The target was the carrier domain of the nonribosomal peptide synthetase agiA from Aspergillus flavus.

Target sequence: GPESPTEIMLRQSCAQLFKVNEDIISLDKSFISSGGDSLLALQLNARLREKGLKCTPRDIVEAQSLAELATILNTSY

Starting antibody Fv, numbered sequentially along each chain: VH: QITLKESGPTLVKPTQTLTLTCTVSGFSLTSYHVHWIRQPPGKALEWLGVIFRGGGKYYNAAFMSRLTITKDNSKNQVVLTMNNMDPVDTATYYCARGSSEQKALDYWGQGTLVTVSS VL: DIQMTQSPSSLSASVGDRVTITCKASQDIDDYLAWYQQKPGKAPKLLIYDASTRFTGVPDRFSGSGYGTDFTFTISSLQPEDIATYFCQQTYMTEGTFGQGTKLEIK

Here is the predicted structure of the unmutated complex.
């Protein structure tokens, strides 16, 4: 099915942070397995907060996939 | 009813590899994360790493070159391996449970003291 | 890494006293802070998470507050069984760093 707005934004943000083409970023992989680390998670968190999406760097690291992270962002407290 | 228990050798010689097993009961390793923490005698707690419910791993940068955490969900076991042990690694080693919903470490094992000396 | 600094390092108080321990983070961690009690020779026990939420079964005399960088842990009326070392931990980052601890003794 089609990617949600949040999934599209996550793919784009990760590609920018990792300095790779969006096509390389898989929504089925975690942030860590896509090449992320704690510093990059802090940077992604800052970008997400600028866009009005609330989470923590820990949420980014521990999500099993970027698709799961998108779900967390859509339902976060 | 929720328990975690660390097991393994209590005495290790310098340069040897430490292997500790955390055996859990009362919860599923597919639903919760397991963290490893150590405490040198008389000193602060030091976070070592975590294995997430989905199998992903994350390590303290200071230890990542010699640290491996694995698990077997069906055996309720999480294994810590730390290479090239040194006397400064003498500490009580704990495993503890975490989750996405509850950010803190809610249940801890009793700990096992590992002494590294000649 | 986020550094967690506790004050004081040690504290003596009488049964019934109000005890206050502080924890300061080197950067903003929102309310992602936990407090633990560790008795000699024992594993830590979780008391408070998310800065102010008591864990299941924790007596009402234990409380926490704070947001951002400055956090406070309070025992409203000290009991003899509260002799322990108390630690904070930031839970904002995956590498959850701990404070150095506060040793609480009874006068």
């Amino acid at each position: 099915g089609p990617e949600s707005p949040t999934e599209i934004m996550l793919r784009q943000s990760c590609a920018q942070l990792f300095k790779v083409n969006e096509d390389i970023i898989s929504l089925d992989k975690s942030f860590i397995s896509s090449g992320g680390d704690s510093l990059l998670a802090l940077q992604l968190n800052a970008r997400l907060r600028e866009k009005g999406l609330k989470c923590t760097p820990r949420d980014i690291v521990e999500a099993q996939s970027l698709a799961e992270l998108a779900t967390i962002l859509n339902t976060s407290y | 009813q929720i328990t975690l228990k660390e097991s393994g050798p209590t005495l290790v010689k310098p340069t040897q590899t430490l292997t500790l097993t955390c055996t859990v009961s009362g919860f599923s390793l597919t639903s919760y994360h397991v963290h490893w923490i150590r405490q040198p005698p008389g000193k602060a707690l030091e976070w070592l790493g975590v294995i997430f419910r989905g199998g992903g791993k994350y390590y303290n940068a200071a230890f990542m070159s010699r640290l491996t955490i694995t698990k077997d969900n069906s055996k309720n076991q999480v294994v810590l391996t730390m290479n090239n042990m040194d006397p400064v690694d003498t500490a009580t080693y704990y495993c503890a449970r975490g989750s996405s919903e509850q950010k803190a470490l809610d249940y801890w094992g009793q700990g096992t003291l590992v002494t590294v000396s000649s | 890494d986020i550094q967690m600094t506790q004050s004081p390092s040690s504290l003596s108080a009488s049964v019934g006293d109000r005890v206050t321990i502080t924890c300061k983070a080197s950067q903003d961690i929102d309310d992602y802070l936990a407090w633990y009690q560790q008795k000699p020779g024992k594993a830590p026990k979780l008391l408070i998470y998310d800065a102010s939420t008591r864990f299941t079964g924790v007596p009402d005399r234990f409380s926490g507050s704070g947001y951002g960088t400055d956090f406070t842990f309070t025992i409203s009326s000290l009991q003899p069984e509260d002799i322990a070392t108390y630690f904070c931990q930031q839970t904002y980052m995956t590498e959850g760093t701990f404070g150095q601890g506060t040793k609480l003794e009874i006068k």

All structures and binding outcomes described here were predicted by computation, and none was measured.

The first mutant combined light-chain Y32L and E95Q. Y32 had rested against target T56, and E95 had hydrogen-bonded to target S38. It ranked far worse than the starting design, which remained the parent, and could not be placed reliably on the target. Losing either the flat ring or the charged hydrogen-bond acceptor could have been responsible.

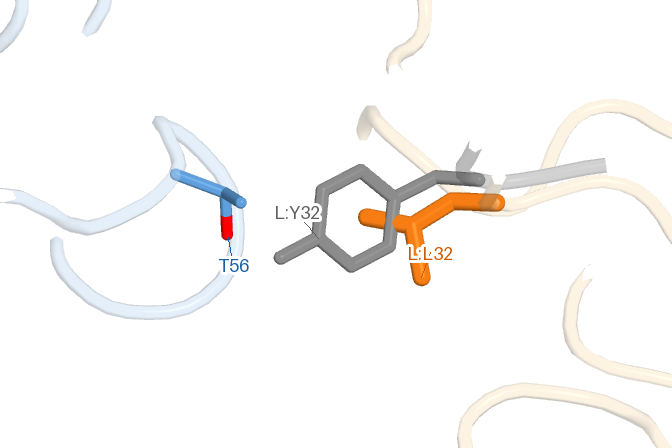
Light-chain Y32L beside target T56, with the old side chain gray, the new one orange and the target blue. These views use one predicted model apiece and draw its polar contacts as dashes; the text counts only contacts that most of the models share.

Next came heavy-chain K103Y with light-chain Y92Q and M93T. K103 had formed a salt bridge with target D59 and held target R58 through packing and a backbone hydrogen bond. Y92 had lain against target T56 and P57, hydrogen-bonding to N45 and, backbone to backbone, to R58, while M93 had touched target S38 and P57. This mutant ranked far worse, with no dependable binding mode. Altering so much around the target's T56 to D59 stretch probably removed too much support.

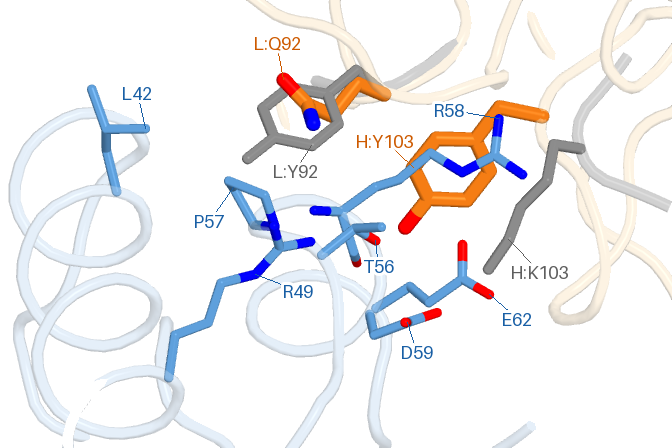
Light-chain Y92Q and heavy-chain K103Y, overlaid on the parent's pose near target T56, P57, R58 and D59.

Light-chain D31E lengthened an aspartate that had made no consistent contact with the target. The mutant ranked far better and became the parent. E31 formed a salt bridge with target K54, and light-chain M93 picked up packing against target L42. The extra methylene probably let the same negative charge reach a lysine that aspartate could not.

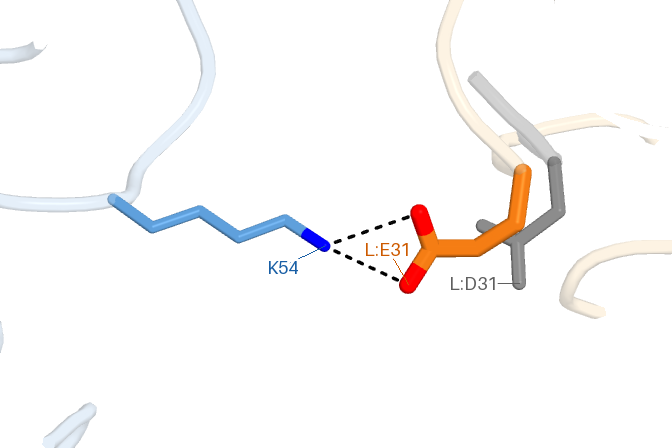
Light-chain D31E and target K54.

Light-chain Y92E and T94N replaced the tyrosine spanning target N45, T56, P57 and R58, along with a threonine that had leaned on target V61. The pair ranked far worse than the new parent and gave no trustworthy complex. Glutamate and asparagine were plausibly poor partners for the nonpolar proline and valine.

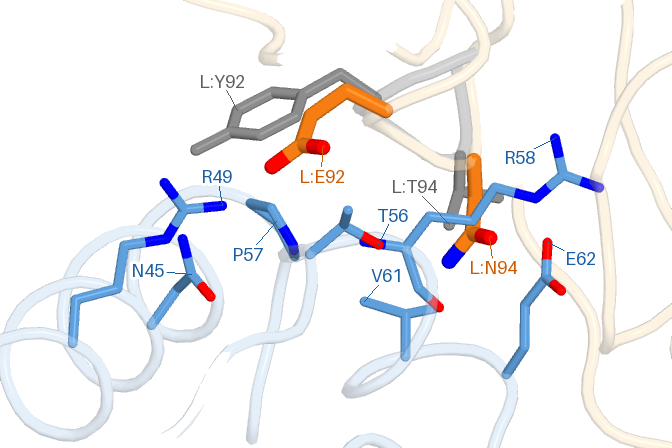
Light-chain Y92E and T94N, overlaid on the parent's pose near target N45, T56, P57 and V61.

Another mutant joined heavy-chain F52Q and K103Y to light-chain Y92F. On the target, F52 had covered V61 and E62, K103 had engaged R58 and D59, and Y92 had linked N45 to the patch around P57. The ranking was far worse, and the binding geometry uncertain. Phenylalanine preserved the ring at 92, but the missing hydroxyl, the lost ring at 52 and the lost charge at 103 could each have mattered.

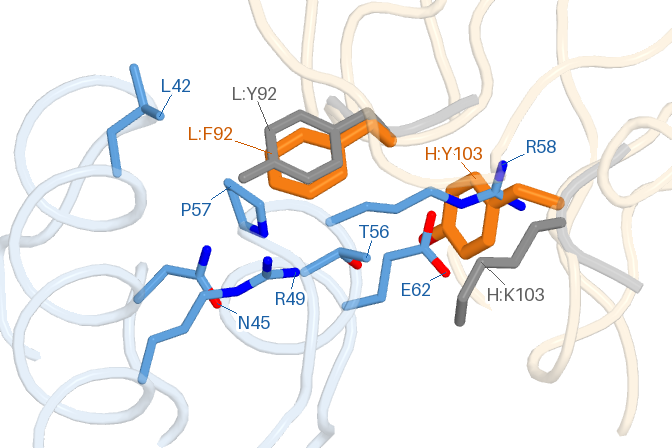
Light-chain Y92F and heavy-chain K103Y, overlaid on the parent's pose near target N45, T56, P57 and R58.

Heavy-chain H33Y was tested with light-chain E31L and T91Y. In the parent, H33 hydrogen-bonded to target E62, E31 paired with target K54, and T91 only grazed target R58. This combination ranked far worse and found no convincing position. Leucine could not keep the salt bridge, and the two tyrosines may have crowded the interface.

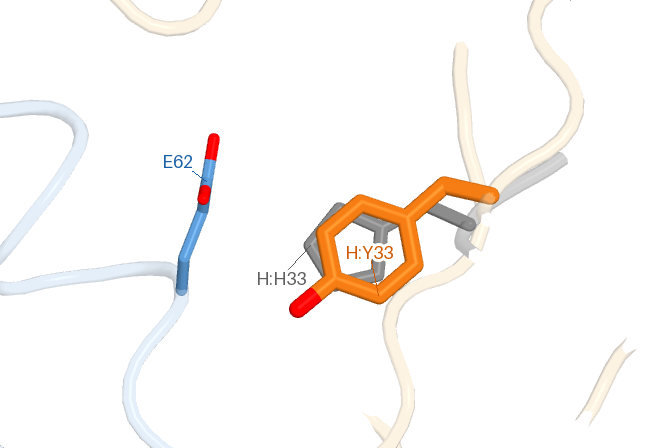
Heavy-chain H33Y and target E62.

Heavy-chain F52W and K103R kept an aromatic residue where F52 had met target V61 and E62, and a positive one where K103 had met target R58 and D59. The mutant ranked far worse. No reliable structure emerged to explain why, though both replacements were larger and space may have been tight at one or both sites.

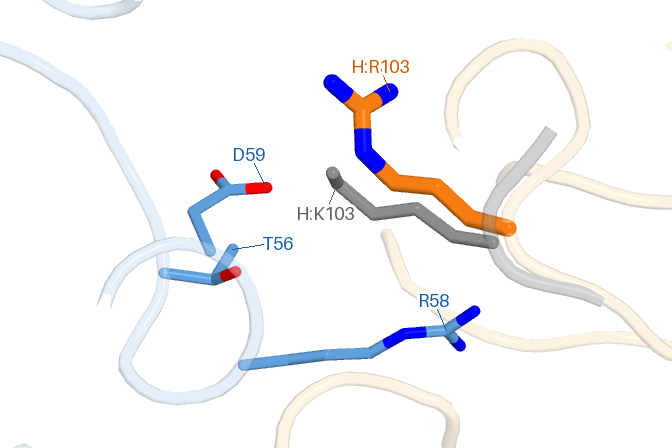
Heavy-chain K103R, overlaid on the parent's pose near target T56, R58 and D59.

Heavy-chain H33G removed the side chain that had hydrogen-bonded to target E62. Alone, it ranked far worse. Glycine made no lasting contact, and heavy-chain K103 stopped packing against target R58, although heavy-chain R53 gained a salt bridge to E62. That new pairing apparently could not replace the histidine, which may also have supported neighbouring side chains.

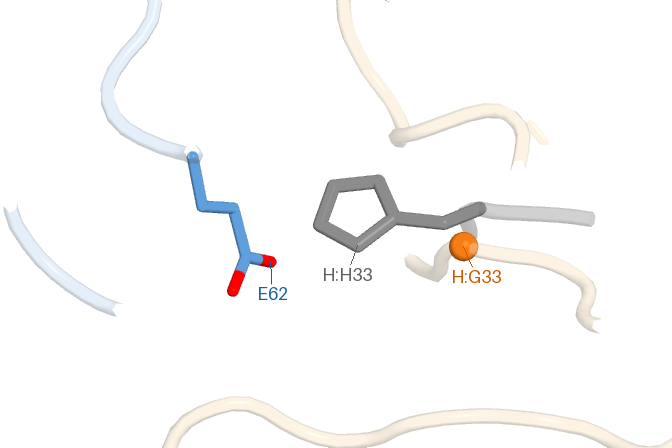
Heavy-chain H33G and target E62.

Heavy-chain K57T came with light-chain D30E and T94V. K57 had lacked a stable target partner, D30 had formed a salt bridge with target R49, and T94 had sat against target V61. Together they ranked better, and all three were carried forward. T57 brushed target I32, E30 kept the salt bridge and V94 stayed against V61, while light-chain M93 lost its contact with target L42. Swapping a hydroxyl for a methyl beside V61 may have improved the nonpolar match, but no mutation was tested separately.

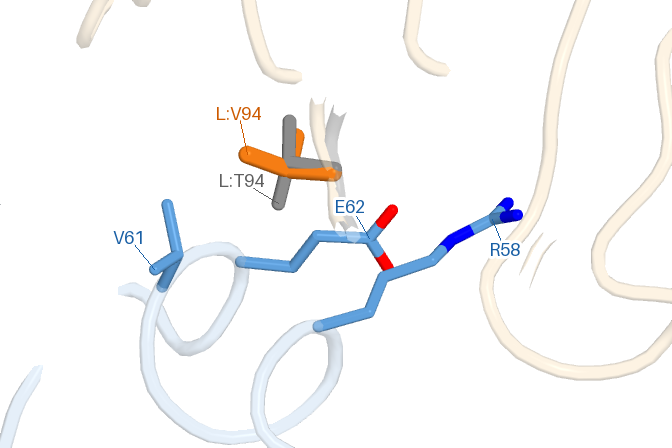
Light-chain T94V with target R58, V61 and E62.

On that parent, heavy-chain F52L and K103Q replaced the ring over target V61 and E62 and the lysine beside target R58 and D59. The result ranked far worse, without a credible arrangement of the complex. Leucine offered less flat surface, and glutamine no charge for D59, so either may have weakened the predicted binding.

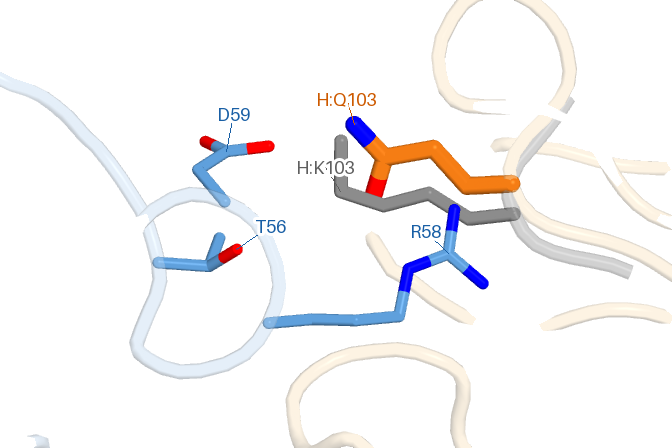
Heavy-chain K103Q with target T56, R58 and D59.

Heavy-chain R53N and light-chain M93N changed an arginine salt-bridged to target E68 and a methionine lying against target S38 and P57. These ranked far worse too. N53 only skimmed target Q64, N93 made marginal contact with target P57 and R58, and heavy-chain S100 lost its hydrogen bond to target E62. Asparagine seemed to lack the reach and charge needed at the first site and the nonpolar surface needed at the second.

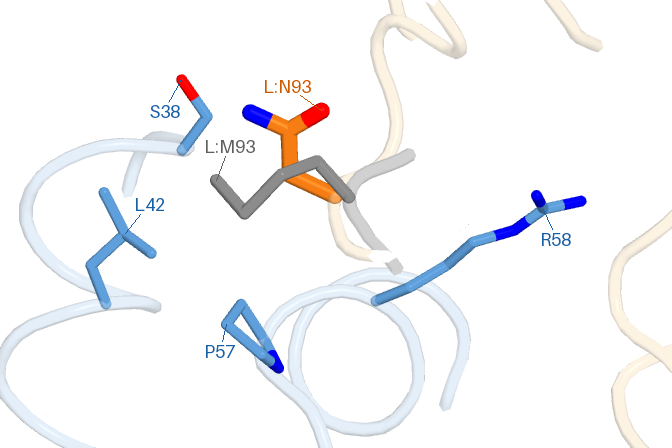
Light-chain M93N with target S38, L42, P57 and R58.

Heavy-chain S100K was paired with light-chain M93G, altering the serine bonded to target E62 and the methionine against target S38 and P57. The mutant ranked far worse, and its placement was unresolved. Although lysine might have complemented E62, it may not have fitted, and glycine left no side chain for packing.

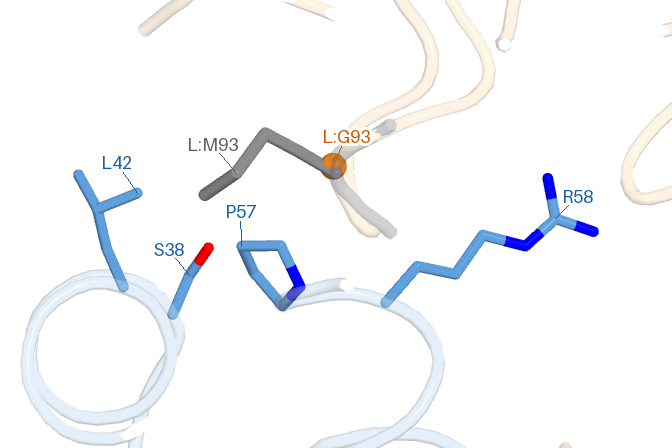
Light-chain M93G, overlaid on the parent's pose near target S38, L42, P57 and R58.

Heavy-chain G98S added a side chain where there had been no persistent target contact, while light-chain E30D returned the partner of target R49 to aspartate. Ranking better, this mutant became the parent. S98 hydrogen-bonded to target R58, and D30 kept the salt bridge. Light-chain E31 regained its pairing with target K54, which had lapsed in the previous parent, while heavy-chain S100 lost its bond to target E62. The gain could have come from the new hydrogen bond, a better-seated acidic loop, or both.

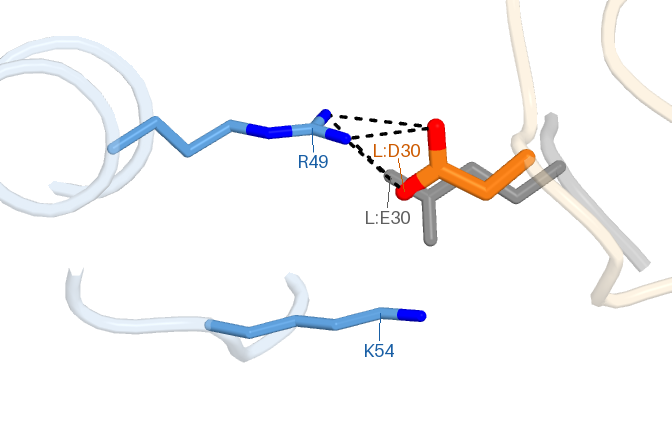
Light-chain E30D with target R49 and K54.

Heavy-chain R53Y and Y58H were then combined with light-chain Y92R. R53 had paired with target E68, and Y58 had nestled against target I32, S38 and V61 while hydrogen-bonding to the S38 backbone. Y92 had contacted target N45 and T56 through R58. A far worse ranking followed, with no well-defined complex. Lost charge pairing and reduced packing were plausible causes, as was putting an arginine near target R49 and R58.

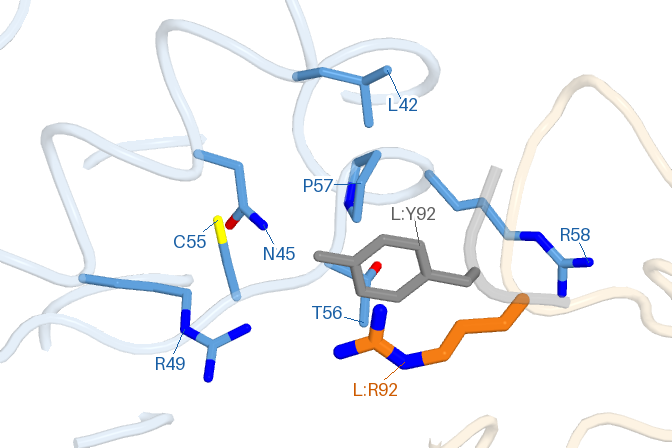
Light-chain Y92R with target N45, R49, T56, P57 and R58.

Heavy-chain H33D and light-chain E95S replaced the hydrogen-bond partners of target E62 and S38, respectively. Against the parent, the pair ranked far worse. D33 put a negative charge close to E62, and S95 made no regular contact, although light-chain V94 gained packing against target R58. Repulsion and the lost hydrogen bonds probably outweighed that addition.

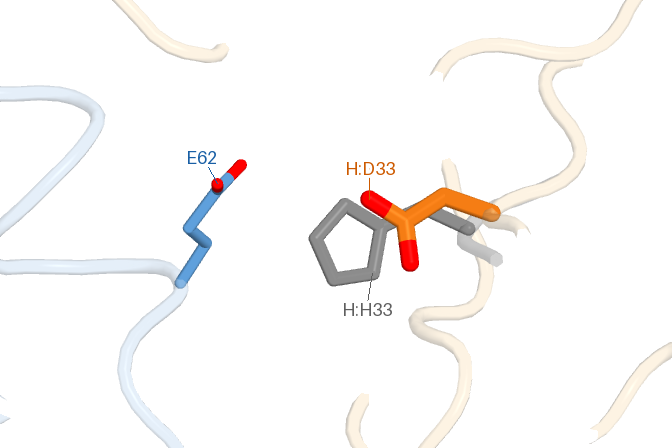
Heavy-chain H33D and target E62.

The best design overall carried heavy-chain K57T and G98S with light-chain D31E and T94V. It ranked far better than the start and had a confidently predicted interface.

Its sequence: VH: QITLKESGPTLVKPTQTLTLTCTVSGFSLTSYHVHWIRQPPGKALEWLGVIFRGGGTYYNAAFMSRLTITKDNSKNQVVLTMNNMDPVDTATYYCARSSSEQKALDYWGQGTLVTVSS VL: DIQMTQSPSSLSASVGDRVTITCKASQDIDEYLAWYQQKPGKAPKLLIYDASTRFTGVPDRFSGSGYGTDFTFTISSLQPEDIATYFCQQTYMVEGTFGQGTKLEIK

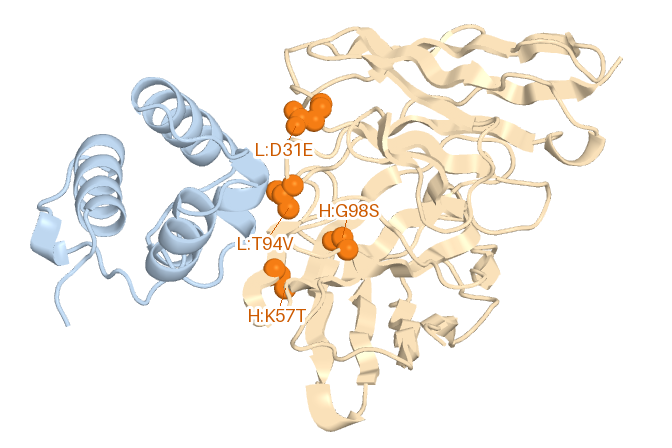
The final complex, with the target pale blue, the binder pale orange and the side chains that differ from the start as orange spheres.

The predictions favored a binder that surrounded the target's T56 to E62 stretch and matched the nearby charges. On the light chain, that meant acidic residues at 30 and 31 for target R49 and K54, with glutamate's reach at 31 the only benefit shown by a single mutation. On the heavy chain, it meant K103 for target D59, R53 for target E68, H33 for target E62, and a small hydrogen-bonding serine at 98 for target R58.

For packing, the favored designs kept aromatic heavy-chain F52 and Y58 around target V61, joined by nonpolar light-chain V94. Light-chain Y32, Y92 and M93 covered target T56 and P57, while light-chain Y92 and E95 hydrogen-bonded to target N45 and S38. The predictions disfavored removing heavy-chain H33, placing an acid beside target E62, neutralizing salt-bridge partners, or trading packing residues for small or polar ones. Even chemically similar but bulkier replacements fared poorly. Most of these losses came from combined mutations, so they argued more firmly for preserving the network than for any one member of it.